Antibody mutations at the surface of a HEPN domain

The starting design is an antibody Fv that sits across a largely helical face of a HEPN domain-containing protein from Candidatus Woesearchaeota. Every structure and outcome described here comes from computation, and none has been measured at the bench.

Target sequence: MVESALVSEAFRQCETDGMYLTLESVPKGRVRAMVRVAQEDIAALSLLEGAGLHNTMFKIAYDALHTLAGALLLAQKIKPKNHQCLFAYVCSKFPALRIDWGICEQMRSKRNKLHYYGSVVRSAEWKGLEVQMLLYAEALCSEIAGLLD

Starting design: VH: EVQLQESGPSLVKPSQTLSLTCSVTGDSITSDVWSWIRKFPGNKLEYMGYILYNGIALYHPSLKSRISITRDTSKNQYYLQLNSVTTEDTATYYCARYEPPYWGQGTSVTVSS VL: DIVLTQSPATLSVTPGDSVSLSCRASQSINNSLHWYQQKSHESPRLLIKYASRLESGIPSRFSGSGSGTDFTLSINSVETEDFGMYFCQQEILFRSTFGGGTKLEIK

Predicted starting complex, target first:
């Protein structure tokens, strides 16, 4: 089963389950505010560099991506009901952003394991995820800026 | 339309502090992210750092010990200070809006005895 | 830092030639690669965003391709106003870096 079929299947399931709420208009002020909050969170990662707080840094990066993806969907007048459906929408409807569904699922799984089981994010794991998460953050910021123009 | 203008000395002696000003018109420095970039002889470009709309500054790791980026919102200006300069800091210095990108004209700075 | 290596360092061509400029990244940056042109006495100008998206007002003779680590800027039928420096830039939020540049000059 290919990656594109997996994300299409996840997106279709979210639609069938009514996981996307439709808004009447784009709340542009809220979208801009969400982008700024996410950028402040990403700035915090740069300030924490070298502190060894990889669990905290992963949580901050994940929350920033969730906020940016949420802002992108609001720019489309869509409000998702959960994280999986949020990322399924982004990966399915914005393929040009090159946000990989497999990586999104890995991030969500790792966030859940951290939250429920206290598993730690090791230095090598964080370094492997950091670049990809920051590339995704930049791609989302740029796409949102273009949509609000 | 946004316009950016760099100003400051064109010659600085080694071990001194390089101080540059970016004057911004057509946009508020509190509504965007702003940066300092330099172009070395030989055409290499380097982002030096950024100042966010809330005033937090982020710096390139190699410069972190000697760089400061600050602003004065009442003058709509932001500033670069680079301490303890050497001849390797000789470059053209640009201020720029981060997104969408718009660059100032640049100012040439030579570090020489 | 992600290192971008541009080649060739200098490319000498006659107007009317078609050329390709290379940029390679030290690790995958997906399509987060942008191309700038800088002519003498001017500030850099953005040509292409995200590997292949041509910016408004840029002539269609410019195009970009690539993904991951290998990227190409192509100029179909070079014109006299195209001579100058070309830089690639990777864009990771607040951690952007530039390639070393390619000089496009008249043969």
């Amino acid at each position: 089963m290919v990656e594109s079929a997996l994300v299409s299947e996840a997106f279709r399931q979210c639609e069938t389950d009514g996981m996307y709420l439709t808004l009447e208009s784009v709340p542009k002020g809220r979208v801009r505010a969400m982008v700024r909050v996410a950028q402040e969170d990403i700035a915090a990662l740069s300030l924490l560099e070298g502190a060894g707080l990889h669990n905290t840094m992963f949580k901050i990066a994940y929350d920033a991506l969730h906020t940016l993806a949420g802002a992108l969907l609001l720019a489309q007048k869509i409000k998702p009901k959960n994280h999986q459906c949020l990322f399924a929408y982004v990966c399915s409807k914005f393929p040009a952003l090159r946000i990989d569904w497999g990586i999104c699922e890995q991030m969500r799984s790792k966030r859940n394991k951290l939250h429920y089981y206290g598993s730690v994010v090791r230095s090598a794991e964080w370094k492997g995820l950091e670049v990809q998460m920051l590339l995704y953050a930049e791609a989302l910021c740029s796409e949102i800026a273009g949509l609000l123009d | 339309e946004v316009q950016l203008q760099e100003s400051g000395p064109s010659l600085v002696k080694p071990s001194q502090t390089l101080s540059l000003t970016c004057s911004v018109t057509g946009d508020s420095i509190t509504s965007d992210v702003w940066s300092w970039i330099r172009k070395f002889p030989g055409n290499k470009l380097e982002y030096m750092g950024y100042i966010l709309y809330n005033g937090i500054a982020l710096y390139h790791p190699s410069l972190k010990s000697r760089i400061s980026i600050t602003r004065d919102t009442s003058k709509n200006q932001y500033y670069l200070q680079l301490n303890s300069v050497t001849t390797e800091d000789t470059a053209t210095y640009y201020c720029a809006r981060y997104e969408p990108p718009y660059w100032g004209q640049g100012t040439s700075v030579t570090v020489s005895s | 830092d992600i290192v971008l290596t541009q080649s060739p360092a200098t490319l000498s061509v006659t107007p009317g030639d078609s050329v390709s400029l290379s940029c390679r990244a030290s690790q995958s940056i997906n399509n987060s690669l942008h191309w700038y042109q800088q002519k003498s006495h001017e500030s850099p100008r953005l040509l292409i965003k995200y590997a292949s998206r041509l910016e408004s007002g840029i002539p269609s003779r410019f195009s970009g391709s690539g993904s991951g680590t290998d990227f190409t800027l192509s100029i179909n039928s070079v014109e006299t106003e195209d001579f100058g420096m070309y830089f690639c830039q990777q864009e990771i939020l607040f951690r952007s870096t530039f390639g070393g540049g390619t000089k496009l000059e008249i043969k």

Numbering is sequential along each chain. Antibody residues are marked heavy-chain or light-chain, and all others belong to the target.

In heavy-chain CDR-H2, Y53 rests on target R36, N54 hydrogen-bonds to target E40, and L58 covers target A43, S46 and L47. In light-chain CDR-L3, I92, L93 and F94 lie against target L134, L135, I42 and Q39, while R95 pairs with target E130. Light-chain N30 hydrogen-bonds to target Q132, and light-chain R53 forms a salt bridge with target E143. Target E138 meets several antibody residues, including heavy-chain Y98 and E99 and light-chain E91. Each step tests a mutation on the running best, which at first is this design.

Step 1. With light-chain R53G, in CDR-L2, predicted affinity falls sharply. The arginine forms a salt bridge with target E143, whereas the glycine variant cannot be placed on the target with confidence. Glycine gives up both charge and reach and makes the backbone more flexible, so any of these could contribute. The starting design remains the running best.

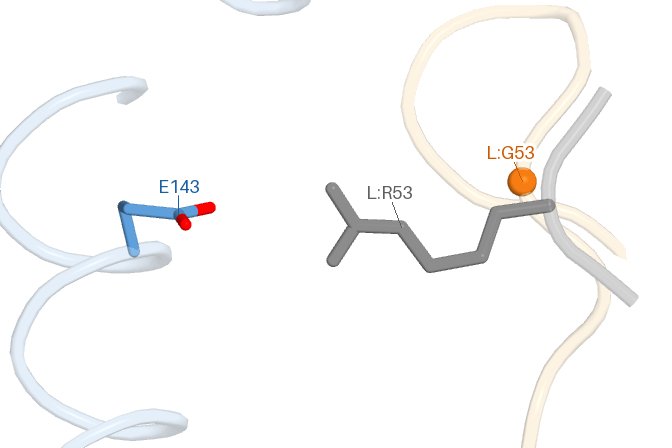
Light-chain R53G, overlaid on the earlier design's pose near target E143, with the old side chain gray, the new residue orange and the target blue. In every panel, a dashed line is a polar contact in that particular model; only those that persist from model to model count as bonds in the text.

Step 2. Light-chain L93H, in CDR-L3, brings a large fall in predicted affinity. The leucine lies against target I42 and E138, and with histidine there is no reliable binding arrangement to inspect. A flat, polar ring is probably a poor substitute for a branched hydrocarbon next to the target's isoleucine. The leucine stays.

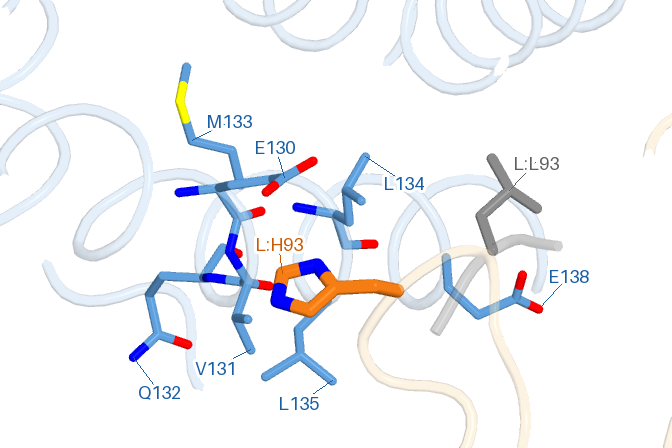
Light-chain L93H, overlaid on the earlier design's pose, with target E130 through L135 and E138.

Step 3. Heavy-chain S31L, in CDR-H1, leaves predicted affinity about the same. Serine only grazes target R36, and leucine does no more. The position appears to lie at the margin of the interface, where added hydrophobic surface finds little to cover. The mutation is not carried forward.

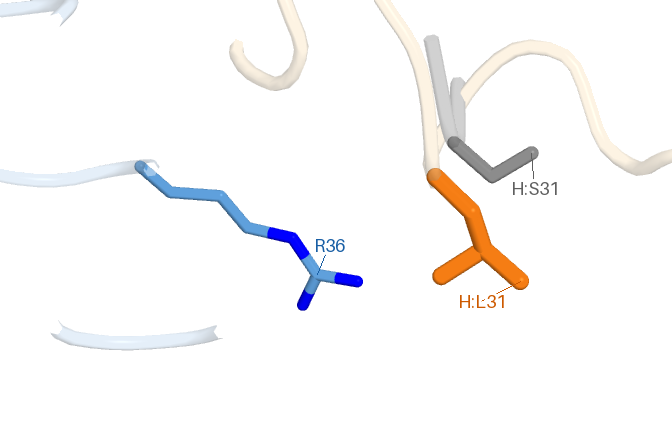
Heavy-chain S31L beside target R36.

Step 4. After light-chain N30D, in CDR-L1, predicted affinity falls steeply. Asparagine hydrogen-bonds to target Q132, but how the aspartate variant would sit is uncertain. The two side chains are nearly the same shape, which points to chemistry as the likely cause: aspartate lacks the amide's hydrogen-bond donor and carries a charge that is costly to shield from water. The asparagine is retained.

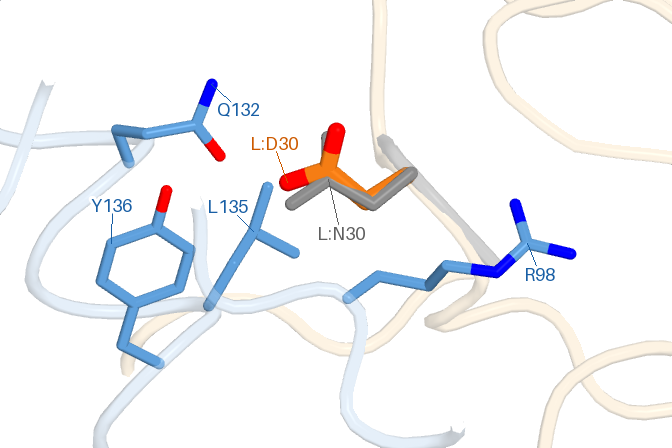
Light-chain N30D, overlaid on the earlier design's pose, with target R98, Q132, L135 and Y136.

Step 5. Heavy-chain L58A, in CDR-H2, causes predicted affinity to fall a long way. Leucine spans target A43, S46 and L47, while the alanine variant has no dependable modelled position. A methyl group is presumably too short to cover this mostly nonpolar stretch of the target. The running best is still the starting design.

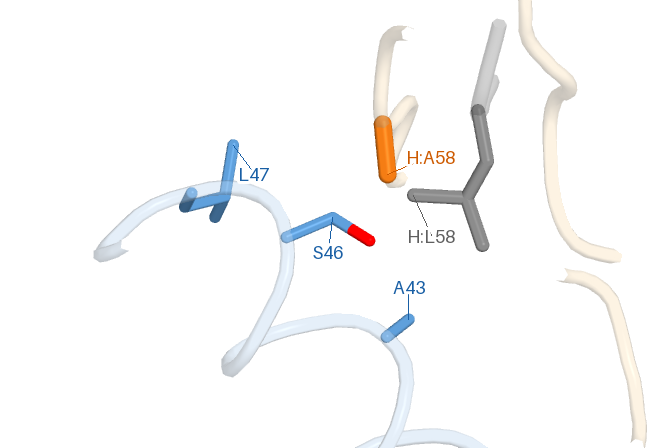
Heavy-chain L58A with target A43, S46 and L47.

Step 6. With heavy-chain P100R, in CDR-H3, predicted affinity rises. Proline has no consistent contact with the target, but arginine reaches target A145 and D149 and forms a salt bridge with the latter. Elsewhere, heavy-chain L52 meets target Q39, heavy-chain E99 meets target C141, and light-chain L93 gains a backbone-to-backbone hydrogen bond with target L134. Heavy-chain L58 lets go of target S46 and L47, and heavy-chain Y98 loses its hydrogen bond to target E138. The benefit could come from the new charge pair, from freeing the loop of proline's constraint, or from the wider resettling. This variant becomes the running best.

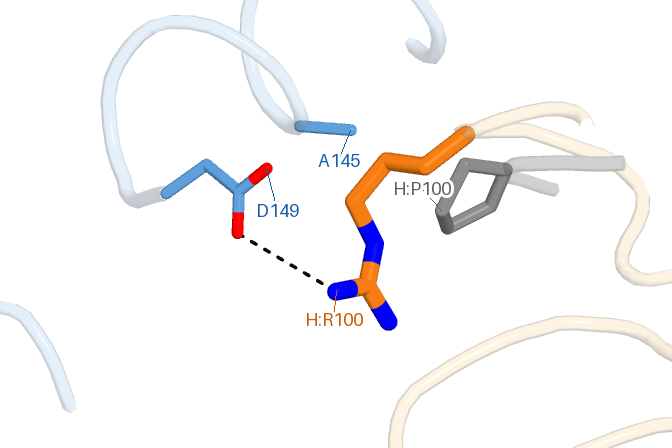
Heavy-chain P100R with target A145 and D149.

Step 7. Light-chain Q27I, in CDR-L1, makes no clear difference to predicted affinity. Glutamine merely brushes target V131, whereas isoleucine settles against it, a natural pairing of hydrophobic side chains. Light-chain R53 also gains a hydrogen bond to the backbone of target A96, but light-chain L93 loses its backbone bond to target L134. These changes may offset one another, and the glutamine is kept.

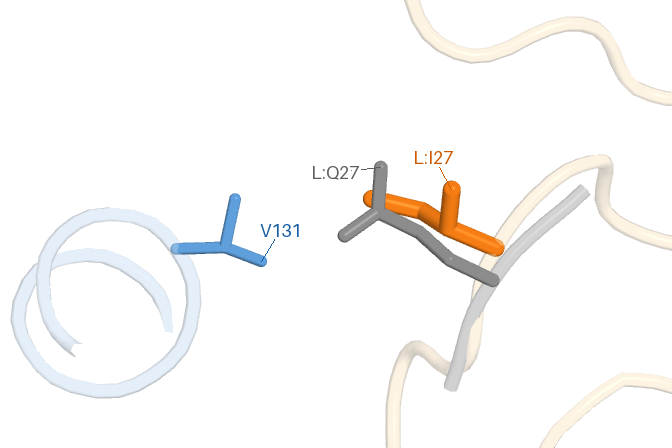
Light-chain Q27I beside target V131.

Step 8. Predicted affinity rises with light-chain E91S, in CDR-L3. The glutamate presses against target E138, putting like charges close together. Serine keeps the contact and forms a hydrogen bond, so a likely explanation is that a small neutral donor replaces a source of repulsion. Light-chain Y50 gains hydrogen bonds to target E138 and S142, and heavy-chain E99 gains one to target Q39 while leaving target C141. Heavy-chain R100 no longer lies against target A145 and D149. The running best now carries both heavy-chain P100R and light-chain E91S.

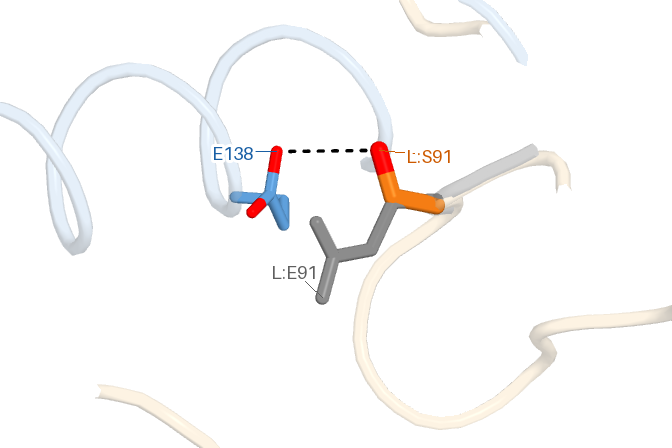
Light-chain E91S beside target E138.

Step 9. Light-chain N31K, in CDR-L1, makes predicted affinity fall. In the running best, the asparagine rests against target R98. Lysine does so too, but brings a positive charge close to the arginine's own. Since no other contact changes, repulsion is the most plausible cause. The mutation is set aside.

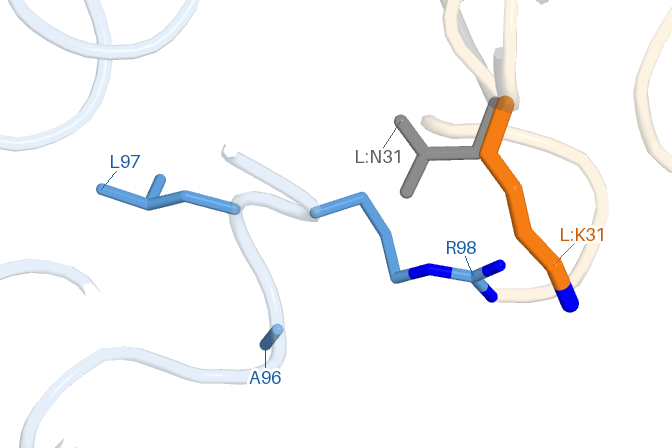
Light-chain N31K with target A96, L97 and R98.

Step 10. When heavy-chain E99Y is made in CDR-H3, predicted affinity falls. Glutamate hydrogen-bonds to target Q39, whereas tyrosine bonds to target E138 and lies along target C141, S142 and A145. Heavy-chain I56 replaces heavy-chain N54 in resting against target E40, heavy-chain R100 pairs with target D149, and light-chain Y50 meets target A139. Light-chain L93, however, loses its backbone bond to target L134. The ring may buy its broader contact at the expense of the Q39 bond and the fit of neighboring loops. The running best is unchanged.

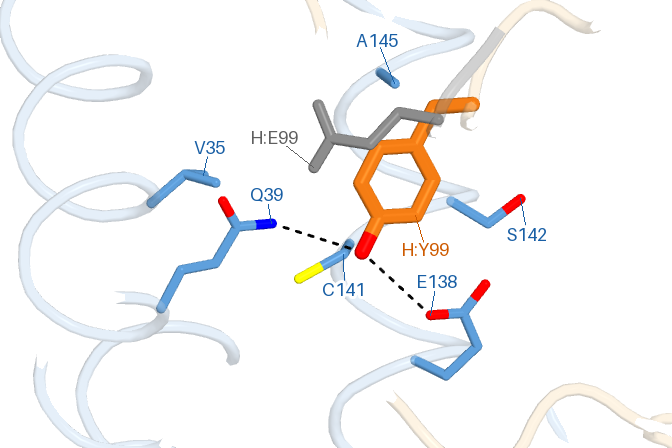
Heavy-chain E99Y with target V35, Q39, E138, C141, S142 and A145.

Step 11. Light-chain N30S, in CDR-L1, leads to a fall in predicted affinity. The hydrogen bond from asparagine to target Q132 disappears, and serine makes only glancing contact with target R98. Light-chain Y50 meets target A139 but loses its bond to target S142. Serine can donate a hydrogen bond, but it seems too short to supply this one. The asparagine remains.

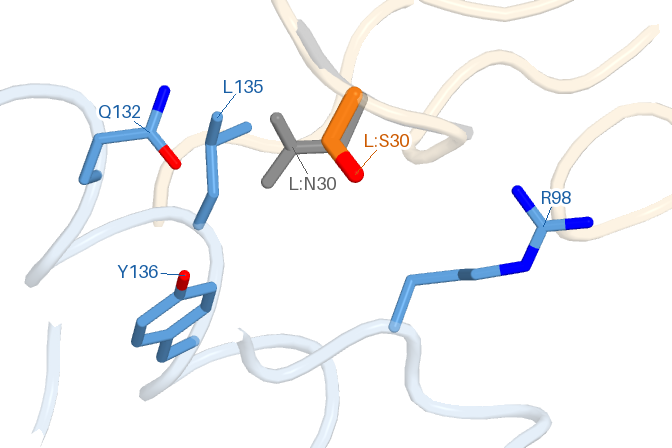
Light-chain N30S with target R98, Q132, L135 and Y136.

Step 12. With light-chain N30L at the same position, predicted affinity falls. Leucine fits against target Q132, L135 and Y136, but cannot reproduce the asparagine's hydrogen bond. Light-chain I29 loses touch with target L135, light-chain Y50 again trades its bond to target S142 for contact with A139, and heavy-chain R100 pairs with target D149. Taken together, aspartate, serine and leucine suggest that this position needs a neutral hydrogen-bonding group with asparagine's reach. The leucine is not adopted.

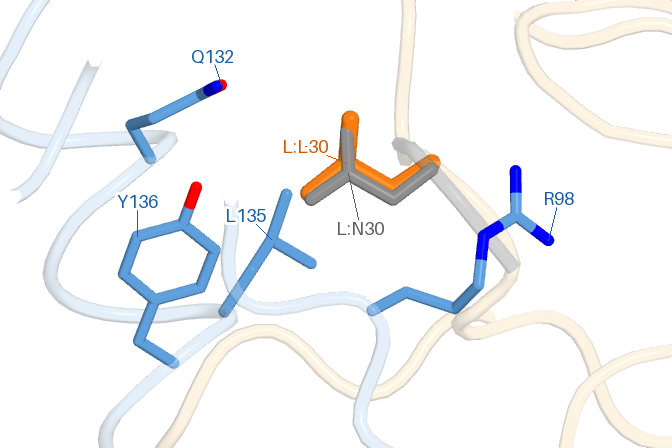
Light-chain N30L with target R98, Q132, L135 and Y136.

Step 13. Predicted affinity holds steady with heavy-chain E99Q, in CDR-H3. Glutamine hydrogen-bonds to target Q39 just as glutamate does. Set beside the tyrosine result, this suggests that length and the ability to make that bond matter more than charge. With no clear gain, the glutamate stays.

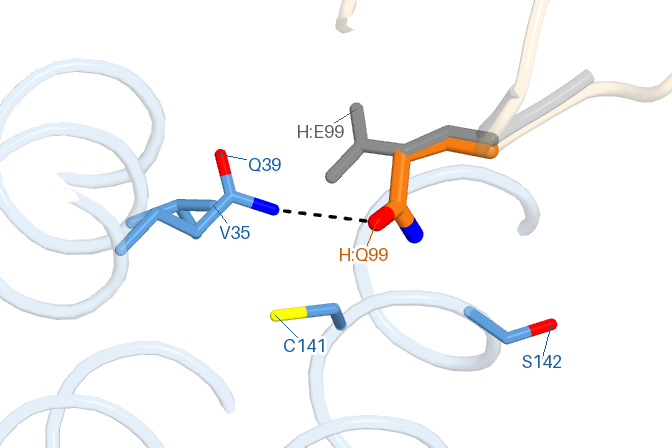
Heavy-chain E99Q with target V35, Q39, C141 and S142.

Step 14. Light-chain N31Y, in CDR-L1, leaves predicted affinity essentially level. Tyrosine rests against target R98 as asparagine does, while heavy-chain R100 gains a salt bridge with target D149 and light-chain Y50 meets target A139. The added contacts do not explain the lack of change. Tolerance of so large a neutral residue does support the inference that lysine's trouble here is its charge. The running best keeps its asparagine.

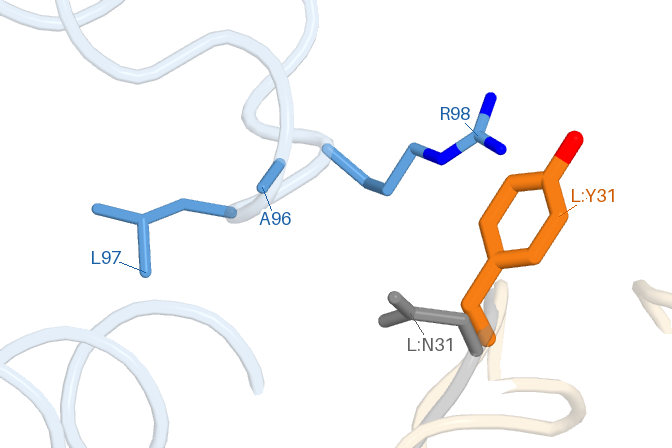
Light-chain N31Y with target A96, L97 and R98.

Step 15. Light-chain S91H, in CDR-L3, produces a fall in predicted affinity. Serine sits against target E138 and hydrogen-bonds to it, whereas histidine scarcely reaches it. Light-chain F94 gains contact with target A43, but heavy-chain L52 leaves target Q39, light-chain I29 leaves target L135, and light-chain L93 loses its backbone bond to target L134. The ring probably fits poorly enough to disturb its surroundings, so removing the original negative charge may not be the whole story. The serine is retained.

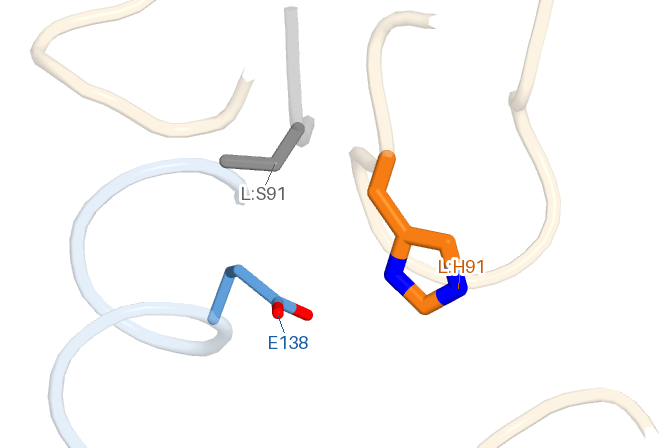
Light-chain S91H beside target E138.

The best design overall is the one from step 8, with heavy-chain P100R and light-chain E91S. Its predicted affinity is far above that of the starting design, and its interface is modelled with confidence.

Final design: VH: EVQLQESGPSLVKPSQTLSLTCSVTGDSITSDVWSWIRKFPGNKLEYMGYILYNGIALYHPSLKSRISITRDTSKNQYYLQLNSVTTEDTATYYCARYERPYWGQGTSVTVSS VL: DIVLTQSPATLSVTPGDSVSLSCRASQSINNSLHWYQQKSHESPRLLIKYASRLESGIPSRFSGSGSGTDFTLSINSVETEDFGMYFCQQSILFRSTFGGGTKLEIK

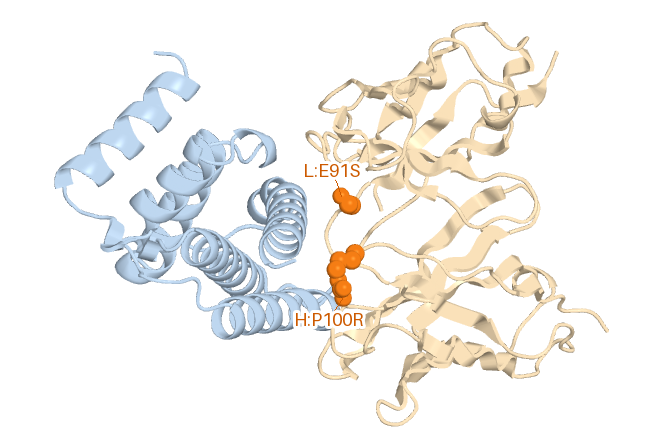
The whole final complex, with the target pale blue, the antibody pale orange and the side chains that differ from the start shown as orange spheres.

Against this target, the predictions favor a hydrophobic center with well-matched polar groups around it. Light-chain I92, L93 and F94 cover target V131, L134, L135 and I42, and heavy-chain L58 covers target A43. Both leucines are best preserved, since histidine at light-chain 93 and alanine at heavy-chain 58 carry large predicted penalties. Target E138 is best met by neutral donors: a small serine at light-chain 91, supported by light-chain Y50. Target Q132 favors asparagine at light-chain 30, and target Q39 accepts glutamate or glutamine at heavy-chain 99.

Arginine is favored over glycine at light-chain 53 and over proline at heavy-chain 100, although neither shows a salt bridge in the final model, where light-chain R53 bonds to the backbone of target A96. The charge pair that persists is light-chain R95 with target E130, which no step tests. The predictions weigh against an acid beside target E138, a lysine beside target R98, and bulky rings at light-chain 91 or heavy-chain 99. They give no clear reward for hydrophobic residues at heavy-chain 31 or light-chain 27, and they disfavor trading the hydrogen bonds to target Q132 or Q39 for broader surface contact.